Client: The target is an HPt domain-containing protein from unclassified Chloroflexota, possibly just one domain of it. Where does my 78-residue minibinder sit on it?

Target sequence: MRPEDDPPWDADELRAIWEEHRPTTFARVAALERAVVLLAEGRLGDGDARSARREAHSLSGAVSFFGYDEASRIAAELETIFSDATRADPDRLHDMVVKLRSELERLPYTS

Starting binder: SERLRREAERLRRLIEIIGRAKRRLALIVERAARSPDDDDEARERKERIFKRAGLFSDFLDEHLAAVEAKLRAAEAAL

Consultant: Its two helices cover a hydrophobic patch formed by the target's Trp9, Ile17, Ala62, Phe65 and Phe66, bordered by Glu13, Glu20 and His21. These structures and all effects on binding are computed, so treat them as plausible estimates rather than measurements.

Client: Would F59L make the binder better?

Consultant: Probably not; it looks worse. On the binder's second helix, Phe59 rests against the target's Ile17, His21, Ala62 and Phe66. Leucine keeps all but Ile17, which also loses the binder's Leu14 and Ile18 while gaining Leu60. The smaller side chain seems to fill this hollow less well.

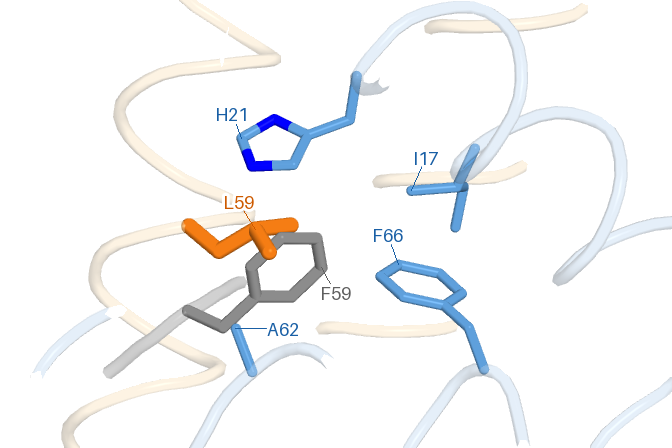
F59L, with the old side chain gray, the new one orange, and target residues Ile17, His21, Ala62 and Phe66 blue. These views use one predicted model apiece and draw its polar contacts as dashes; the text counts only contacts that most of the models share.

Client: True or false: with F59Y, the binder no longer binds as well as the parent, the best design so far.

Consultant: False; it is predicted to bind about as well. Tyrosine meets the same target residues, suggesting that the ring matters and the hydroxyl is tolerated. Elsewhere, binder His63 gains a hydrogen bond to target His21, while binder Ala21 leaves target Trp9. The parent keeps Phe59.

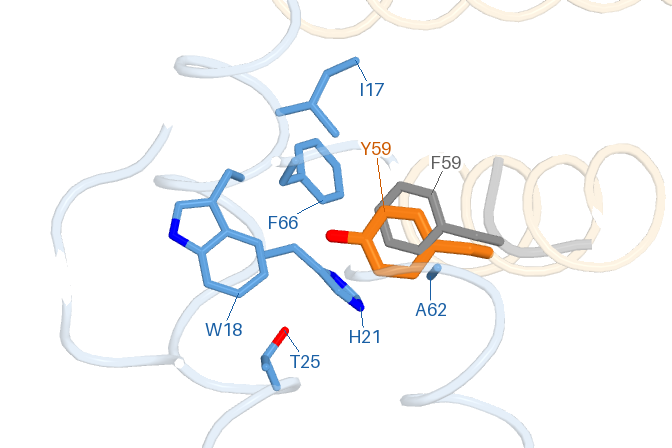
F59Y among target residues Ile17, Trp18, His21, Thr25, Ala62 and Phe66.

Client: Is the effect of F56I on affinity positive, negative, or null?

Consultant: Positive, by prediction. Like phenylalanine, isoleucine reaches from the second helix to the target's Trp9 and Phe65. The binder's Phe59 and Leu60 now touch Phe65 too, and its Arg52 trades that residue for a hydrogen bond to the backbone of target Ser64. A more compact hydrophobic residue may let its neighbours settle closer. F56I is carried forward.

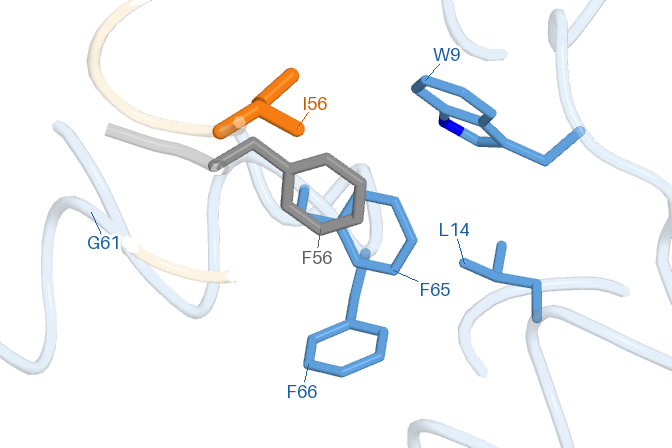
F56I beside target residues Trp9, Leu14, Gly61, Phe65 and Phe66.

Client: Would H63F improve on that?

Consultant: Probably, yes. Binder His63 lies against the target's Glu20 and His21, and phenylalanine keeps both while adding Ile17. A nonpolar ring plausibly suits that greasy side chain better than a polar imidazole does. H63F joins the parent.

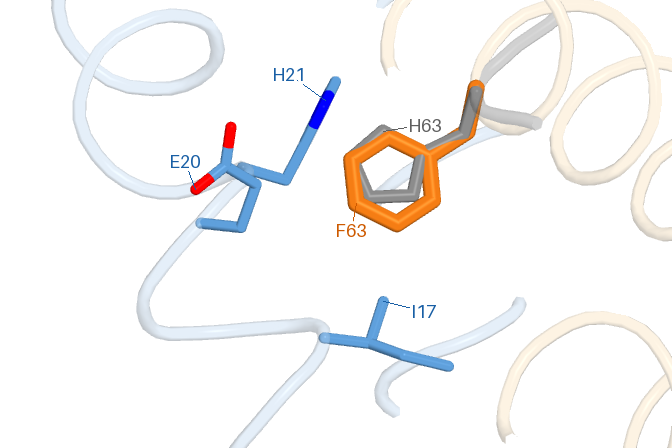
H63F with target residues Ile17, Glu20 and His21.

Client: True or false: R20D/A21L weakens binding.

Consultant: True; predicted binding is far worse. On the first helix, Arg20 forms a salt bridge with target Glu13, whereas aspartate puts like charges together. Leu21 touches the target's Trp9 and Phe65 as alanine does, but the binder's Arg24, Leu25 and Ile56 all lose Trp9, with Arg24 pairing with Glu13 instead. Repulsion, crowding or both could be responsible; this step cannot separate them. Neither substitution is kept.

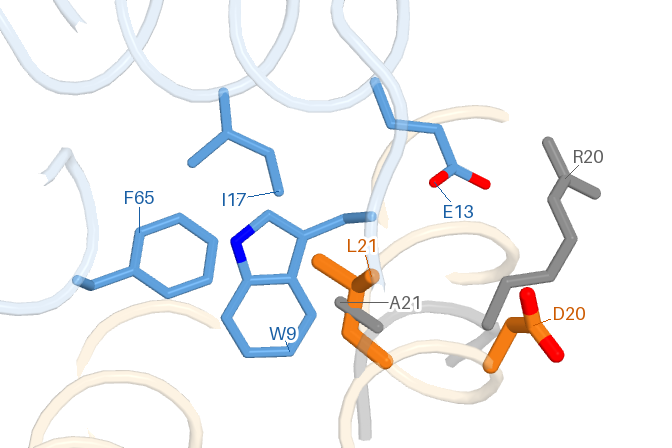
R20D/A21L near target residues Trp9, Glu13, Ile17 and Phe65.

Client: Is R13E/D58E positive, negative, or null for affinity?

Consultant: The computed effect is positive. Binder position 13, on the first helix, has no stable target contact either way. On the second, Asp58 has none, but the longer Glu58 hydrogen-bonds to target His57. Meanwhile binder Arg24 leaves target Pro8, and binder Glu62 loses its salt bridge to target Arg28. The added reach is a tempting explanation, but neither substitution is tested alone. Both enter the parent.

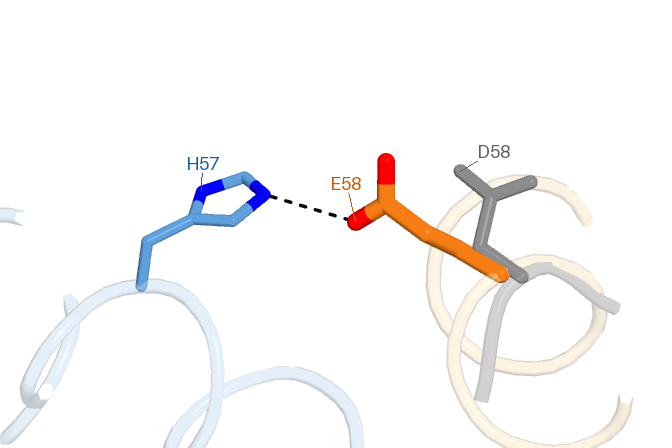
D58E beside target His57.

Client: Would R31D make the binder better?

Consultant: Probably not; it looks unchanged. Binder Arg31 pairs with target Asp6 in the starting design, but has no lasting partner in the parent, and aspartate finds none. There is apparently little to lose by reversing this charge. Arg31 stays.

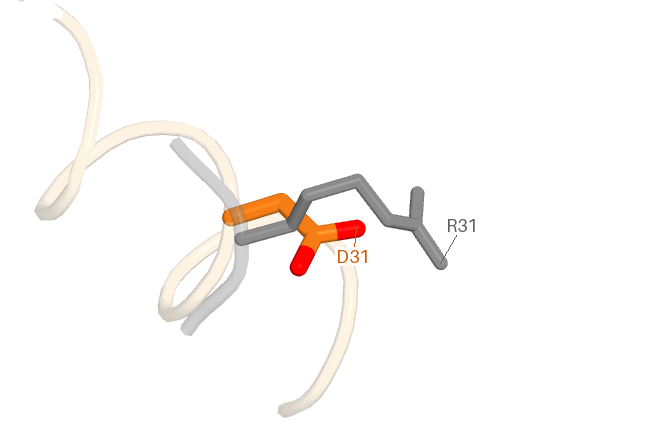
R31D, with no target residue close enough to draw.

Client: True or false: with L25N, the binder holds the target less well than the parent does.

Consultant: True, it is expected to bind less well. Leu25, on the first helix, leans on target Trp9, which asparagine only grazes. A polar amide is presumably a poor replacement for hydrocarbon against the indole ring. Leu25 is retained.

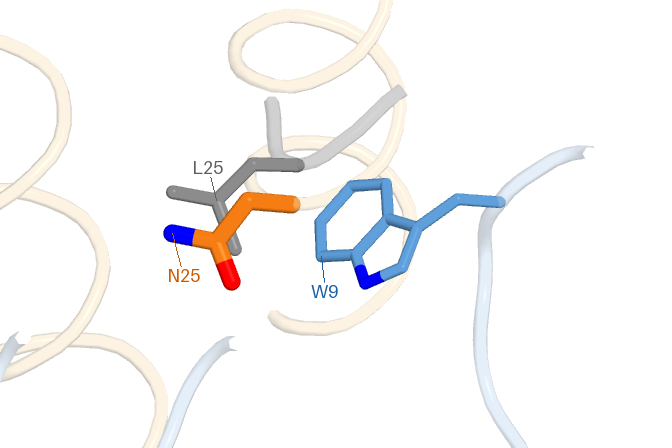
L25N next to target Trp9.

Client: Is the effect of E68K/A77L positive, negative, or null?

Consultant: Null, as modelled. Neither second-helix position engages the target steadily, before or after, so the reversed charge and extra bulk seem to have nothing to act on. The parent stands.

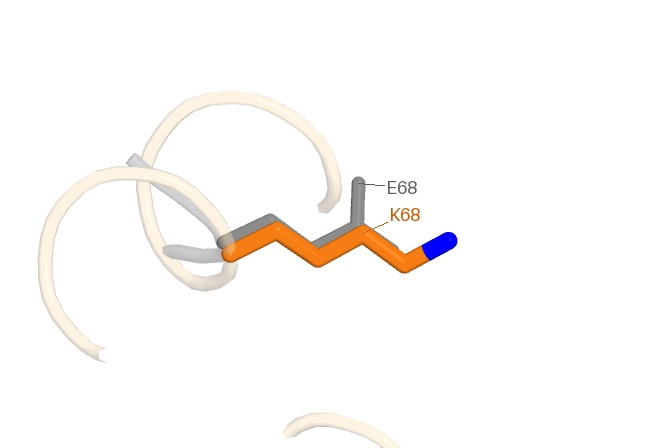
E68K, with no target residue near enough to show.

Client: Would R24K help?

Consultant: Probably not; it looks about the same. Arg24, on the first helix, lies against target Trp9, and so does lysine. Both offer a long chain with a positive tip, chemistry that generally suits an aromatic face. The parent keeps arginine.

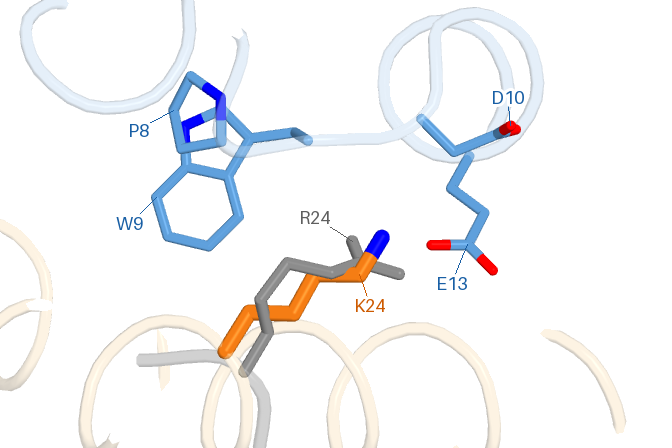
R24K with target residues Pro8, Trp9, Asp10 and Glu13.

Client: True or false: E44D costs the binder some affinity.

Consultant: False; predicted affinity holds. This second-helix residue becomes shorter but stays acidic, and neither version has a persistent target contact. The substitution is not adopted.

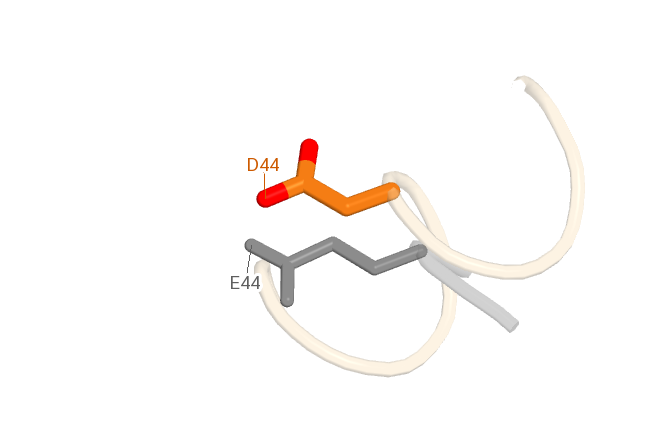
E44D, with no target residue within drawing range.

Client: Positive, negative, or null for R24K/A73G?

Consultant: Null, in the predictions. Binder Lys24 again preserves the contact with target Trp9, and position 73 has no steady hold on the target with either residue. Glycine can loosen a helix, but no cost shows here. The parent is unchanged.

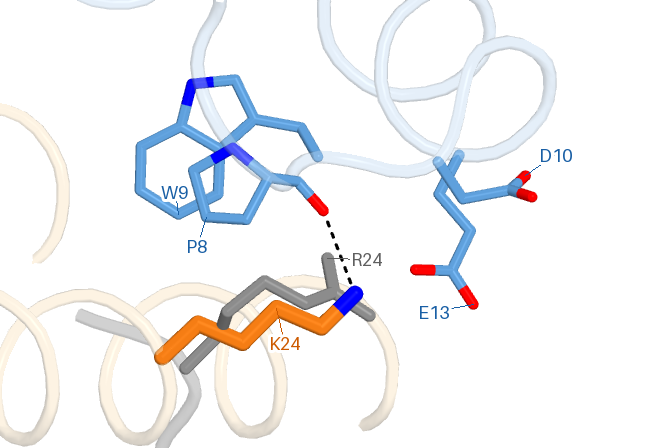
R24K, from R24K/A73G, near target residues Pro8, Trp9, Asp10 and Glu13.

Client: Would F50L give a better binder?

Consultant: Probably not; it looks level with the parent. Neither side chain at this second-helix position consistently meets the target. Binder Arg24 regains target Pro8, with no evident benefit, and Phe50 remains.

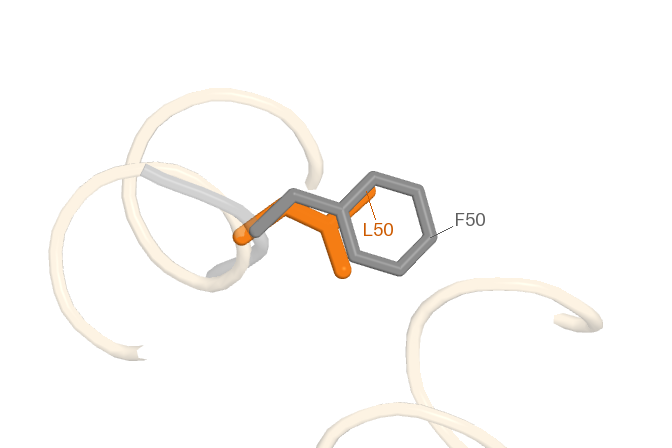
F50L, with no target residue close enough to appear.

Client: True or false: with K70E, the binder falls short of the parent.

Consultant: True; it is predicted to fare far worse. Lys70, on the second helix, forms a salt bridge with target Glu20. With glutamate there, the binder cannot be placed reliably, so its contacts are unknown. Turning attraction into repulsion is the likely cause. Lys70 stays.

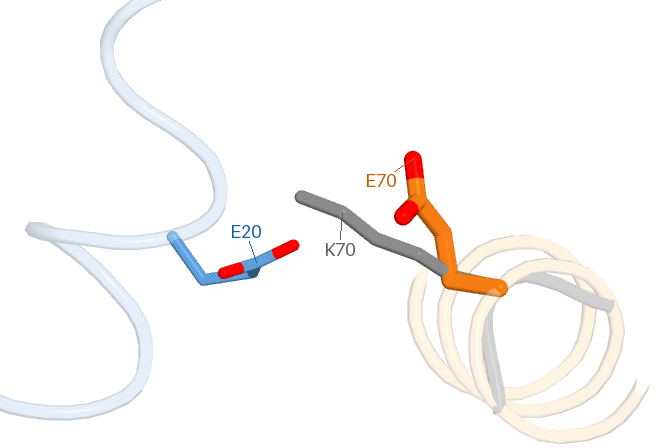
K70E laid onto the parent's pose, beside target Glu20.

Client: Is the effect of L60Y on affinity positive, negative, or null?

Consultant: Strongly negative, as computed. Binder Leu60 sits against target Phe65, while the tyrosine variant has no trustworthy binding arrangement. A bigger ring with a polar tip may not fit here, though there are no new contacts to confirm that. The parent keeps leucine.

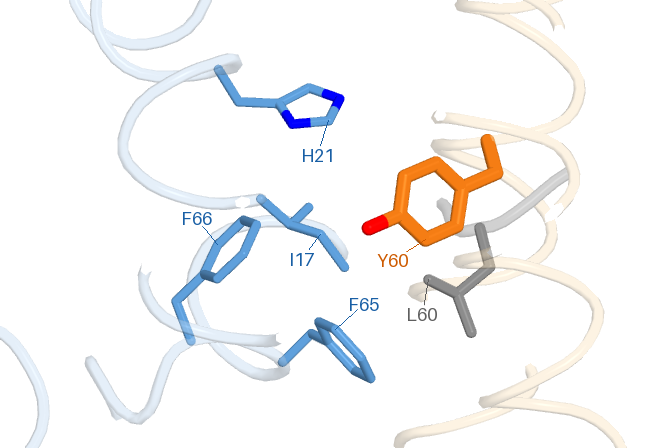
L60Y with target residues Ile17, His21, Phe65 and Phe66.

Client: Would F59V make the binder better?

Consultant: Probably not; it looks far worse. In this parent, Phe59 spans the target's His21, Gly61, Ala62, Phe65 and Phe66, while valine reaches only Ala62 and Phe65. Binder Arg52 also loses its hydrogen bonding to target Ser64. Binder Phe63 picks up target Phe65 and Phe66, and binder Glu62 regains target Arg28, without making up the loss. Together with the leucine and tyrosine steps, this suggests that the hollow needs a full aromatic ring. F59V is dropped.

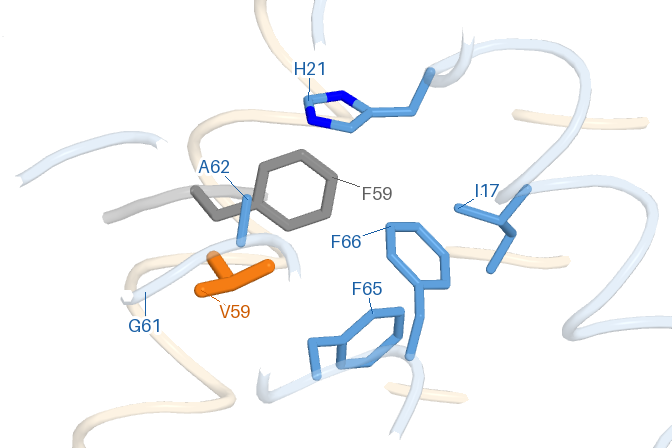
F59V among target residues Ile17, His21, Gly61, Ala62, Phe65 and Phe66.

Client: Which design comes out best overall?

Consultant: The one carrying R13E/F56I/D58E/H63F. It is predicted to be far better than the start, and its interface is modelled with confidence.

Final binder: SERLRREAERLRELIEIIGRAKRRLALIVERAARSPDDDDEARERKERIFKRAGLISEFLDEFLAAVEAKLRAAEAAL

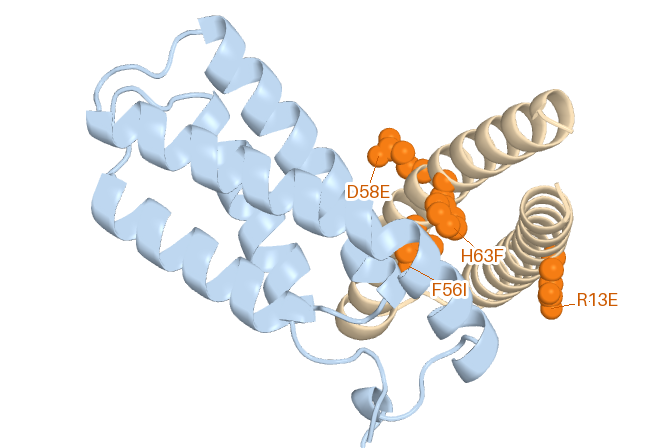
The whole final complex, with the target pale blue, the binder pale orange, and side chains that differ from the start as orange spheres.

Client: So what does this target want from a binder?

Consultant: The predictions favor a hydrophobic centre with each side chain sized to its place. That means an aromatic ring at binder position 59, phenylalanine over histidine at 63, isoleucine over phenylalanine at 56, and leucine over tyrosine at 60. Against target Trp9, they favor leucine at 25 and accept arginine or lysine at 24.

Around that centre, they favor positive charges facing the target's acids: binder Lys70 and the untested Arg10 at Glu20, and binder Arg20 at Glu13. Glutamate at 58 may help by reaching target His57, though the evidence for positions 20 and 58 comes from paired substitutions.

They argue against acids facing those target glutamates, smaller aliphatic residues at 59, a polar amide at 25, and extra bulk at 60 or possibly 21. Steps confined to positions without stable target contacts make little predicted difference.